# Nanobody mutants against UPF0122 protein GX498_09090

The target is UPF0122 protein GX498_09090 from Eubacteriales.

Target sequence: MIEDVVKKTLLFDFYGQLLTDKQRNIVEMYYGHDLSLSEISEQIGISRQGVYDTLKRAEATLEEYEDRLKLVDRFLQQKKILSDITSMLDEIINEGYDDIEDIKNRLKKIKIFIEKLD

Starting nanobody, numbered sequentially along the chain: EVQLVESGGGVVQPGGSLRLSCAASGSLSSFFLLYWYRQAAGIERELIATITSSGWKGYVDSVKGRFTISRDNSENTMYLQMNSLRAEDTGLYYCAAFTFKGGVEVKYWGQGTLVTVSS

Co-folded model of the target and the binder:
Amino acid sequence: MIEDVVKKTLLFDFYGQLLTDKQRNIVEMYYGHDLSLSEISEQIGISRQGVYDTLKRAEATLEEYEDRLKLVDRFLQQKKILSDITSMLDEIINEGYDDIEDIKNRLKKIKIFIEKLD
Amino acid sequence: EVQLVESGGGVVQPGGSLRLSCAASGSLSSFFLLYWYRQAAGIERELIATITSSGWKGYVDSVKGRFTISRDNSENTMYLQMNSLRAEDTGLYYCAAFTFKGGVEVKYWGQGTLVTVSS
């Protein structure tokens, strides 16, 4: 459940704009504005079950987009690679170096990591 | 290097409200997931709310509708507004932040702020 909440929040962040207008409206009310199923039901004039069914279909659609597009996974991978690059640069900046060839080799390694961001 | 400091805990009667703050020593904008956790005596720490960098929010069922998470990147602070407090909300409340450092997942934790709900 807790992991499911975090996962759903990320999926909506990346793919929410690809939902139908109806799905997106209900998703934004529930997740963005923190309305209950009953409050949404009253506001848009459909049953609580209809709101719930719409949310479940929206969630399934978002999971299908991630299965196909992997945008969340790619974003996390990019953040991880950038953190590696930053740490390698910090090591060069903060540590004393006696050998220019060592610096060159570390910079070549950083260049390889940067190419992974393609 | 990044420190998170919670504040705003205290003693409150059932049905009351409290607003918790989590101040960061580094930029909150560098964290794409922020969290609130709570820990009651004798229980494992539980996630209760999360917020993404773009502002999408998630809550567990036990607090949804009563608690609101928010972030203010200009003030470098995350908040938890707690309304309609119940005795079972008593516990230590921790903020946490997730990022990558040196290619590994890192979660930073605050020290916690005590919330006591008693009649």
């Amino acid at each position: 459940m807790i992991e499911d909440v975090v996962k759903k929040t990320l999926l909506f962040d990346f793919y929410g704009q690809l939902l139908t207008d109806k799905q997106r409206n209900i998703v934004e009310m529930y997740y963005g504005h923190d309305l209950s199923l009953s409050e949404i039901s009253e506001q848009i004039g459909i049953s609580r079950q209809g709101v719930y069914d719409t949310l479940k279909r929206a969630e399934a659609t978002l999971e299908e987009y991630e299965d196909r597009l992997k945008l969340v996974d790619r974003f996390l991978q990019q953040k991880k690679i950038l953190s590696d690059i930053t740490s390698m640069l910090d090591e060069i900046i903060n540590e004393g170096y006696d050998d220019i060839e060592d610096i060159k080799n570390r910079l070549k390694k950083i260049k390889i990591f940067i190419e992974k961001l393609d | 290097e990044v420190q998170l400091v919670e504040s705003g805990g205290g003693v409150v009667q059932p049905g009351g409200s409290l607003r918790l703050s989590c101040a960061a020593s580094g930029s909150l904008s560098s964290f794409f997931l922020l969290y609130w956790y709570r820990q009651a005596a004798g229980i494992e720490r539980e996630l209760i709310a999360t917020i993404t960098s773009s502002g999408w929010k998630g809550y567990v069922d036990s607090v949804k509708g009563r608690f609101t998470i928010s972030r203010d990147n200009s003030e470098n602070t995350m908040y938890l507004q707690m309304n309609s407090l119940r005795a079972e909300d008593t516990g230590l409340y921790y903020c946490a932040a997730f990022t990558f450092k040196g290619g590994v997942e890192v979660k930073y934790w605050g020290q916690g702020t005590l919330v006591t709900v008693s009649s």

Every structure and binding outcome here is computed, and none is measured.

## Mutant 1: F100L

Carrying F100L, the binder is predicted to interact with the target more weakly than the starting design does. The change swaps an aromatic ring in CDR3 for a smaller, branched side chain. Neither version can be placed reliably on the target, so contacts cannot explain the drop. F100 stays.

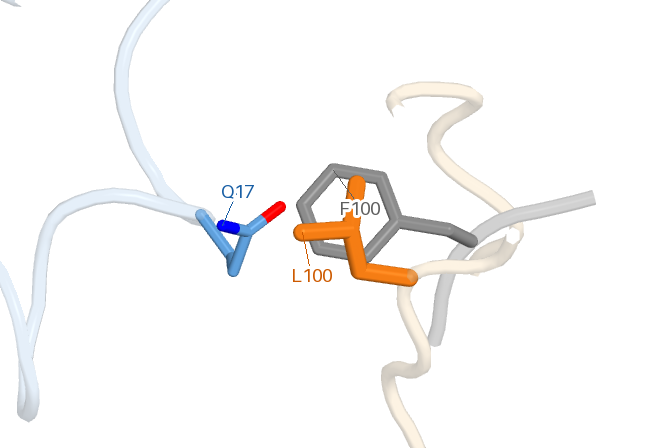
F100L near target Q17, with the old binder laid onto the new pose and the old side chain gray, the new one orange and target residues blue. In every panel, a dashed line is a polar contact in that particular model; the discussion ignores those that don't recur across predictions.

## Mutant 2: G103T

Versus the starting design, G103T is predicted to bind worse. Threonine adds a branched side chain and restricts the CDR3 backbone more than glycine does. That may be the cost, though both complexes are too uncertain to tell. The starting design remains the best so far.

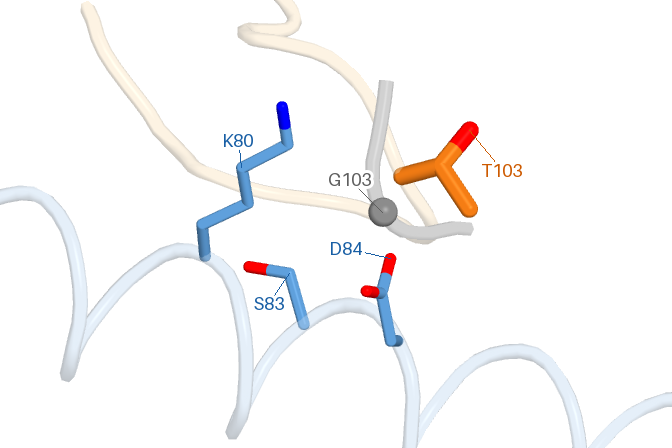
G103T beside target K80, S83 and D84.

## Mutant 3: W56M

Once W56M is introduced, the nanobody becomes a far tighter binder in the prediction. It now has a well-defined position on the target, with M56 in CDR2 resting against target T9, F12 and D13.

Methionine is hydrophobic like tryptophan, but slimmer and more flexible. It plausibly follows this helical surface where a broad, rigid indole cannot, although there are no trustworthy W56 contacts for comparison. W56M is carried forward.

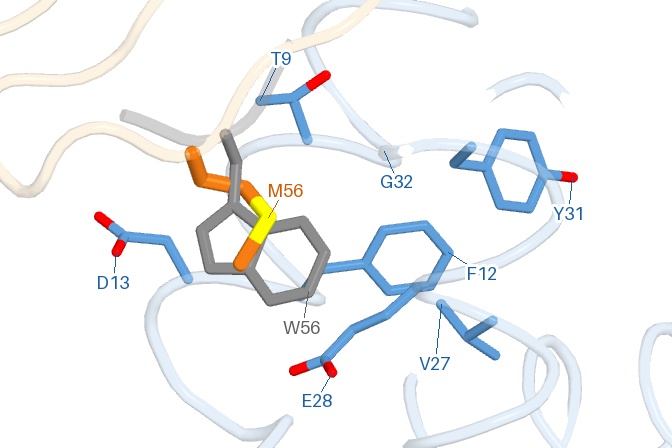
W56M among target residues including T9, F12, D13 and Y31.

## Mutant 4: L33M

With L33M, the modelled interaction is weaker than that of the best design so far. L33 in CDR1 lies against target V6 and L10, whereas methionine keeps only V6.

Other contacts shift too. Binder K57 gains a backbone hydrogen bond with target Y31 and a salt bridge with target D34, and binder Y59 gains a hydrogen bond to D34. Meanwhile, binder T50 leaves target T9, and binder G65 loses its backbone hydrogen bond to D34. The new polar contacts apparently do not repay these losses, so L33 is kept.

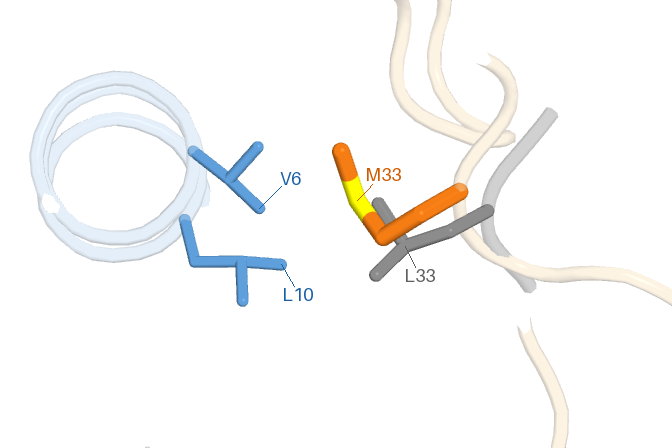
L33M next to target V6 and L10.

## Mutant 5: Y59I

Versus the best design so far, Y59I is expected to bind about equally well. Y59 in CDR2 only grazes target V5 and Y31, and isoleucine retains a faint contact with V5. The tyrosine seems to contribute little, and a smaller hydrophobic group adds nothing evident. The change is not taken up.

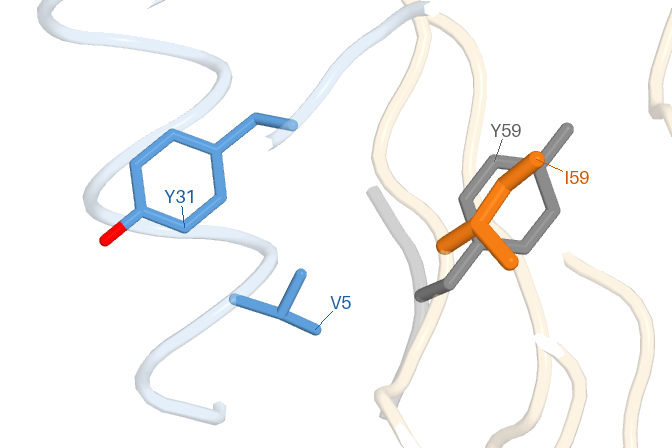
Y59I with target V5 and Y31.

## Mutant 6: G103N

Once G103N is introduced, predicted binding becomes far weaker. In the best design so far, the backbone of binder G103 hydrogen-bonds to target S83 and D84. With asparagine, the nanobody has no dependable placement. A backbone this close to a helix may leave no room for a side chain, or the loop may need a bend that only glycine makes easily.

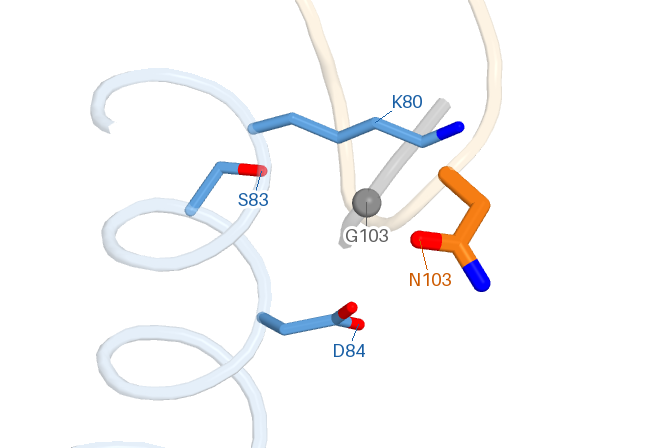
G103N laid onto the earlier design's pose, near target K80, S83 and D84.

## Mutant 7: G103E

Carrying G103E, the binder forms a far weaker computed interaction than the best design so far. The arrangement that brings the glycine backbone to target S83 and D84 gives way to an uncertain complex. Repulsion from D84 could contribute, but neutral asparagine also fares badly, so charge is unlikely to be the whole reason.

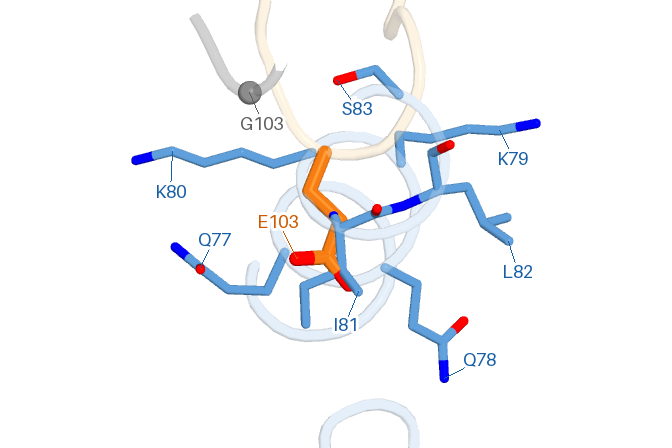
G103E laid onto the earlier design's pose, along target Q77 through S83.

## Mutant 8: F32T

Compared with the best design so far, F32T is predicted to bind far worse. F32 in CDR1 leans on target F75 and L76, while the threonine mutant cannot be positioned with confidence. A short, partly polar side chain probably offers too little hydrophobic surface for this part of the target.

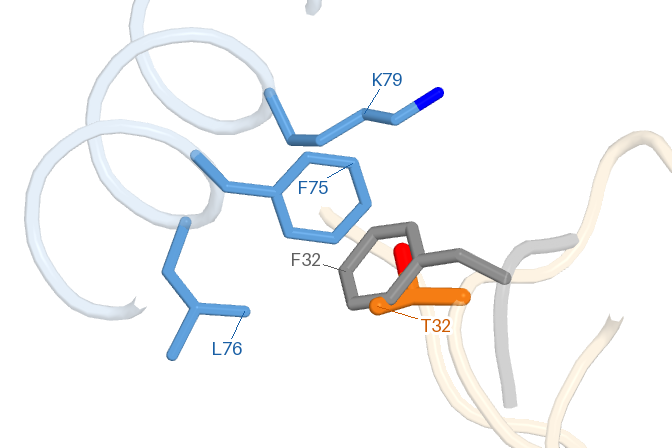
F32T facing target F75, L76 and K79.

## Mutant 9: G102R

With G102R in place, the nanobody is modelled as a much weaker binder. G102 in CDR3 makes a backbone hydrogen bond to target S87, and with arginine the whole binding arrangement becomes uncertain. A long, charged side chain may be hard to accommodate where the loop runs so near the helix.

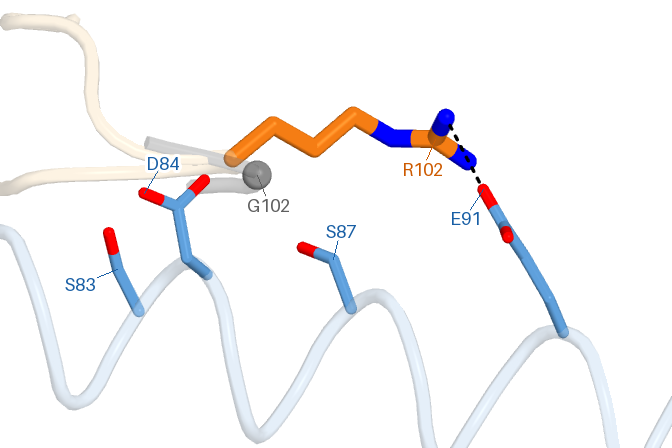
G102R alongside target S83, D84, S87 and E91.

## Mutant 10: G102A

Carrying G102A, the binder has a predicted interaction that roughly matches the best design so far. The hydrogen bond to target S87 is replaced by light contacts with target S83, D84 and S87. Glycine is therefore not essential here, which suggests that arginine's problem is bulk or charge. With no clear gain, G102 stays.

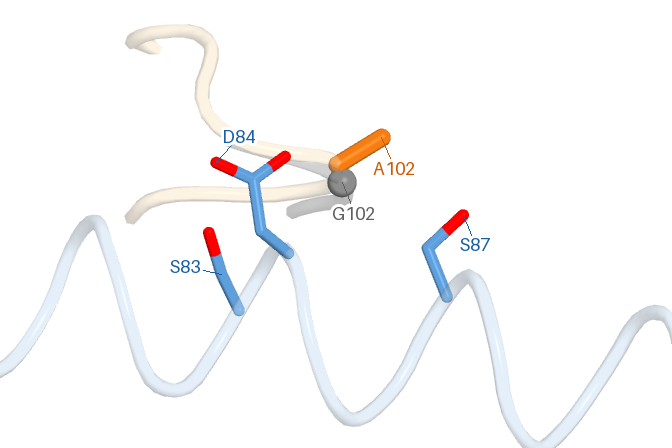
G102A near target S83, D84 and S87.

## Mutant 11: F32Y

Versus the best design so far, F32Y binds about as well in the prediction. Phenylalanine contacts target F75 and L76, and tyrosine holds on to F75 alone. Unlike threonine, it preserves a large nonpolar surface, which may be enough. The hydroxyl brings no apparent benefit, and the change is set aside.

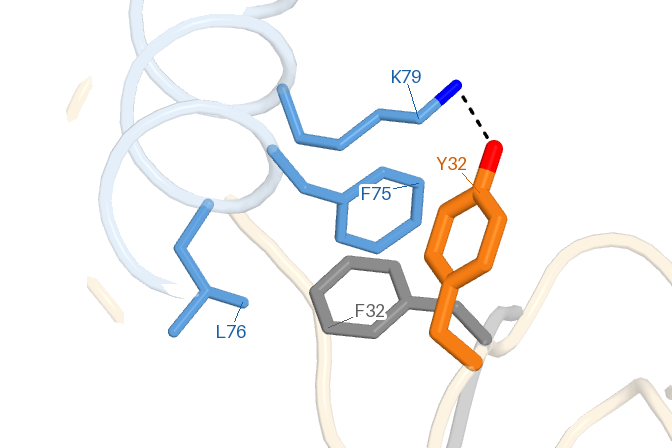
F32Y beside target F75, L76 and K79.

## Mutant 12: T52D

Once T52D is introduced, the expected binding is far weaker. T52 in CDR2 sits against target D13 and hydrogen-bonds to it, whereas the mutant yields no reliable complex. Threonine's hydroxyl can donate a hydrogen bond to a carboxylate. Aspartate normally cannot, and it would put two negative charges side by side, a likely reason for the loss.

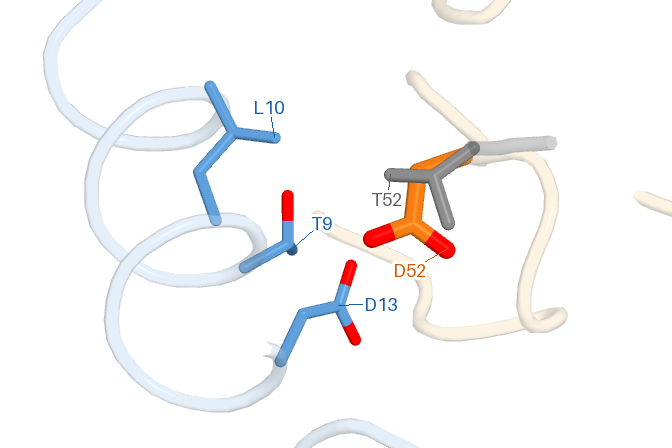
T52D with target T9, L10 and D13.

## Mutant 13: G103R

With G103R, the computed interaction is much weaker than that of the best design so far. Arginine could in principle pair with target D84, but no credible arrangement replaces glycine's backbone bonds to S83 and D84. Positive, negative and neutral replacements all do poorly, pointing toward space or backbone shape as the constraint.

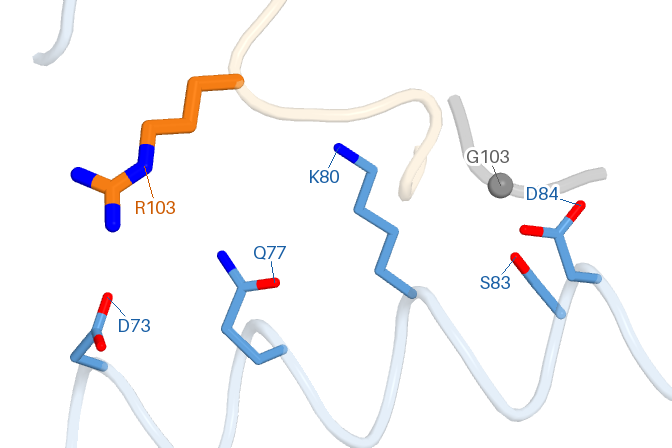
G103R laid onto the earlier design's pose, near target Q77, K80, S83 and D84.

## Mutant 14: G103S

Against the best design so far, G103S is predicted to bind far worse. Even small serine leaves the complex unresolved, where glycine bonds to target S83 and D84. Binder position 103 thus looks stricter than position 102, which accepts alanine. The best design so far still carries W56M alone.

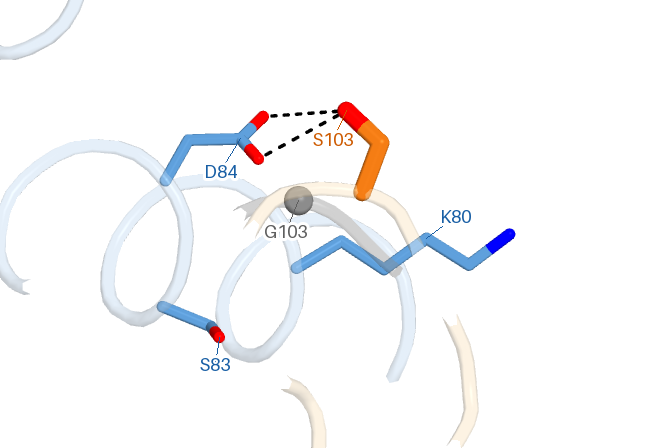
G103S next to target K80, S83 and D84.

## Mutant 15: Y59H

Once Y59H is introduced, the nanobody becomes a tighter binder in the model. Where tyrosine only brushes target V5 and Y31, histidine lies against D34 in a target loop and hydrogen-bonds to it. The binder's framework joins in: D61 gains a hydrogen bond to target Y30, and G65 gains a backbone-to-backbone bond with D34.

Since isoleucine brings no gain, simply removing tyrosine is unlikely to explain this. A compact ring that can donate a hydrogen bond seems to suit the acidic loop residue. Y59H is carried forward with W56M.

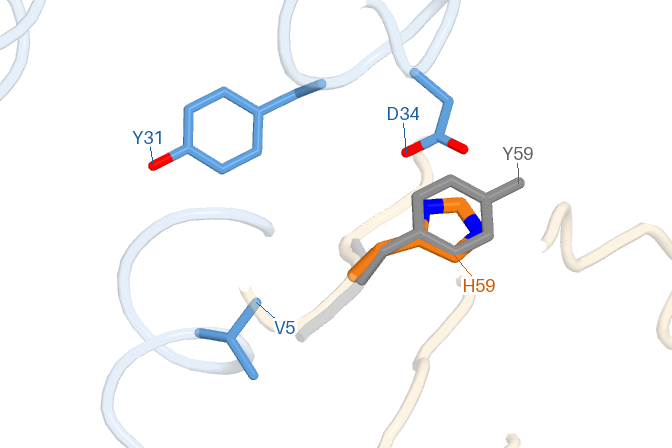
Y59H among target V5, Y31 and D34.

## Mutant 16: F32I

Carrying F32I, the binder is predicted to interact more strongly than the best design so far. In the W56M/Y59H background, binder F32 contacts target L10, F14, F75 and L76. Isoleucine instead rests against target K79, whose long hydrocarbon stem can suit a nonpolar partner.

The contacts alone do not explain why this trade helps. Taken with the tyrosine and threonine mutants, both tested before Y59H, it suggests that the position needs hydrophobic bulk but not necessarily a ring. F32I is kept.

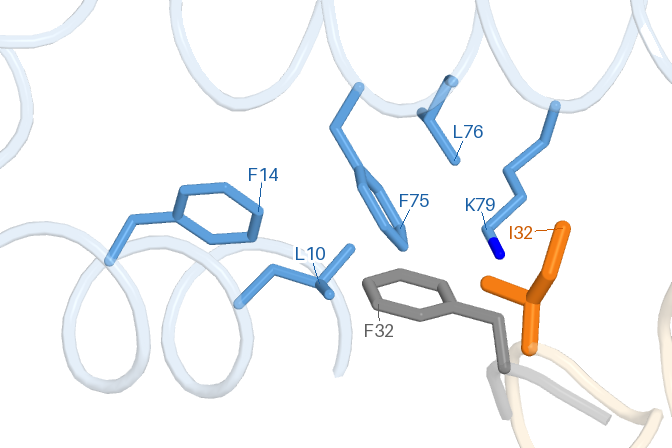
F32I with target L10, F14, F75, L76 and K79.

## F32I/W56M/Y59H and what the target wants

The best design overall is F32I/W56M/Y59H, with a confidently modelled interface and far better predicted binding than the start.

Final sequence: EVQLVESGGGVVQPGGSLRLSCAASGSLSSFILLYWYRQAAGIERELIATITSSGMKGHVDSVKGRFTISRDNSENTMYLQMNSLRAEDTGLYYCAAFTFKGGVEVKYWGQGTLVTVSS

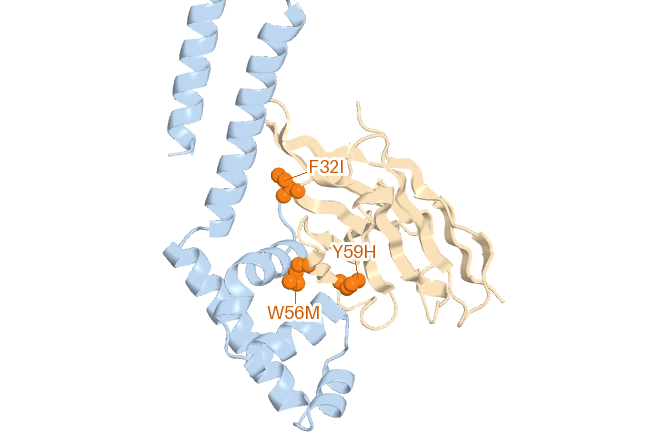
The whole final complex, with the target pale blue, the binder pale orange and the F32I/W56M/Y59H side chains as orange spheres.

The predictions favor mostly nonpolar cover over the target's N-terminal helix. Binder L33, Y35 and T50 gather around target V6, framework residues L47 and V60 meet target V5, and M56 spans target T9, F12 and D13. Methionine is strongly preferred to tryptophan at binder position 56, yet leucine beats methionine at 33, so shape appears to matter as well as hydrophobicity.

At the target's aspartates, they favor hydrogen-bond donors. Binder T52 and S54 bond to target D13, and aspartate at 52 is best avoided. Target D34 takes a salt bridge from binder K64 and backbone bonds from G65, while binder D61 and K64 hold target Y30. Histidine is the favored residue of those tried at 59, although in the final model it touches D34 without the earlier hydrogen bond.

Along the target helix from F75 to S87, they favor hydrophobic side chains beside a close-fitting loop. Binder I32 meets target K79, F100 covers target L76, K79 and K80, and the backbones of G102 and G103 bond to target S87 and S83, respectively. For predicted affinity, keep phenylalanine at 100, glycine or alanine at 102 and glycine at 103, and avoid a small polar residue like threonine at 32.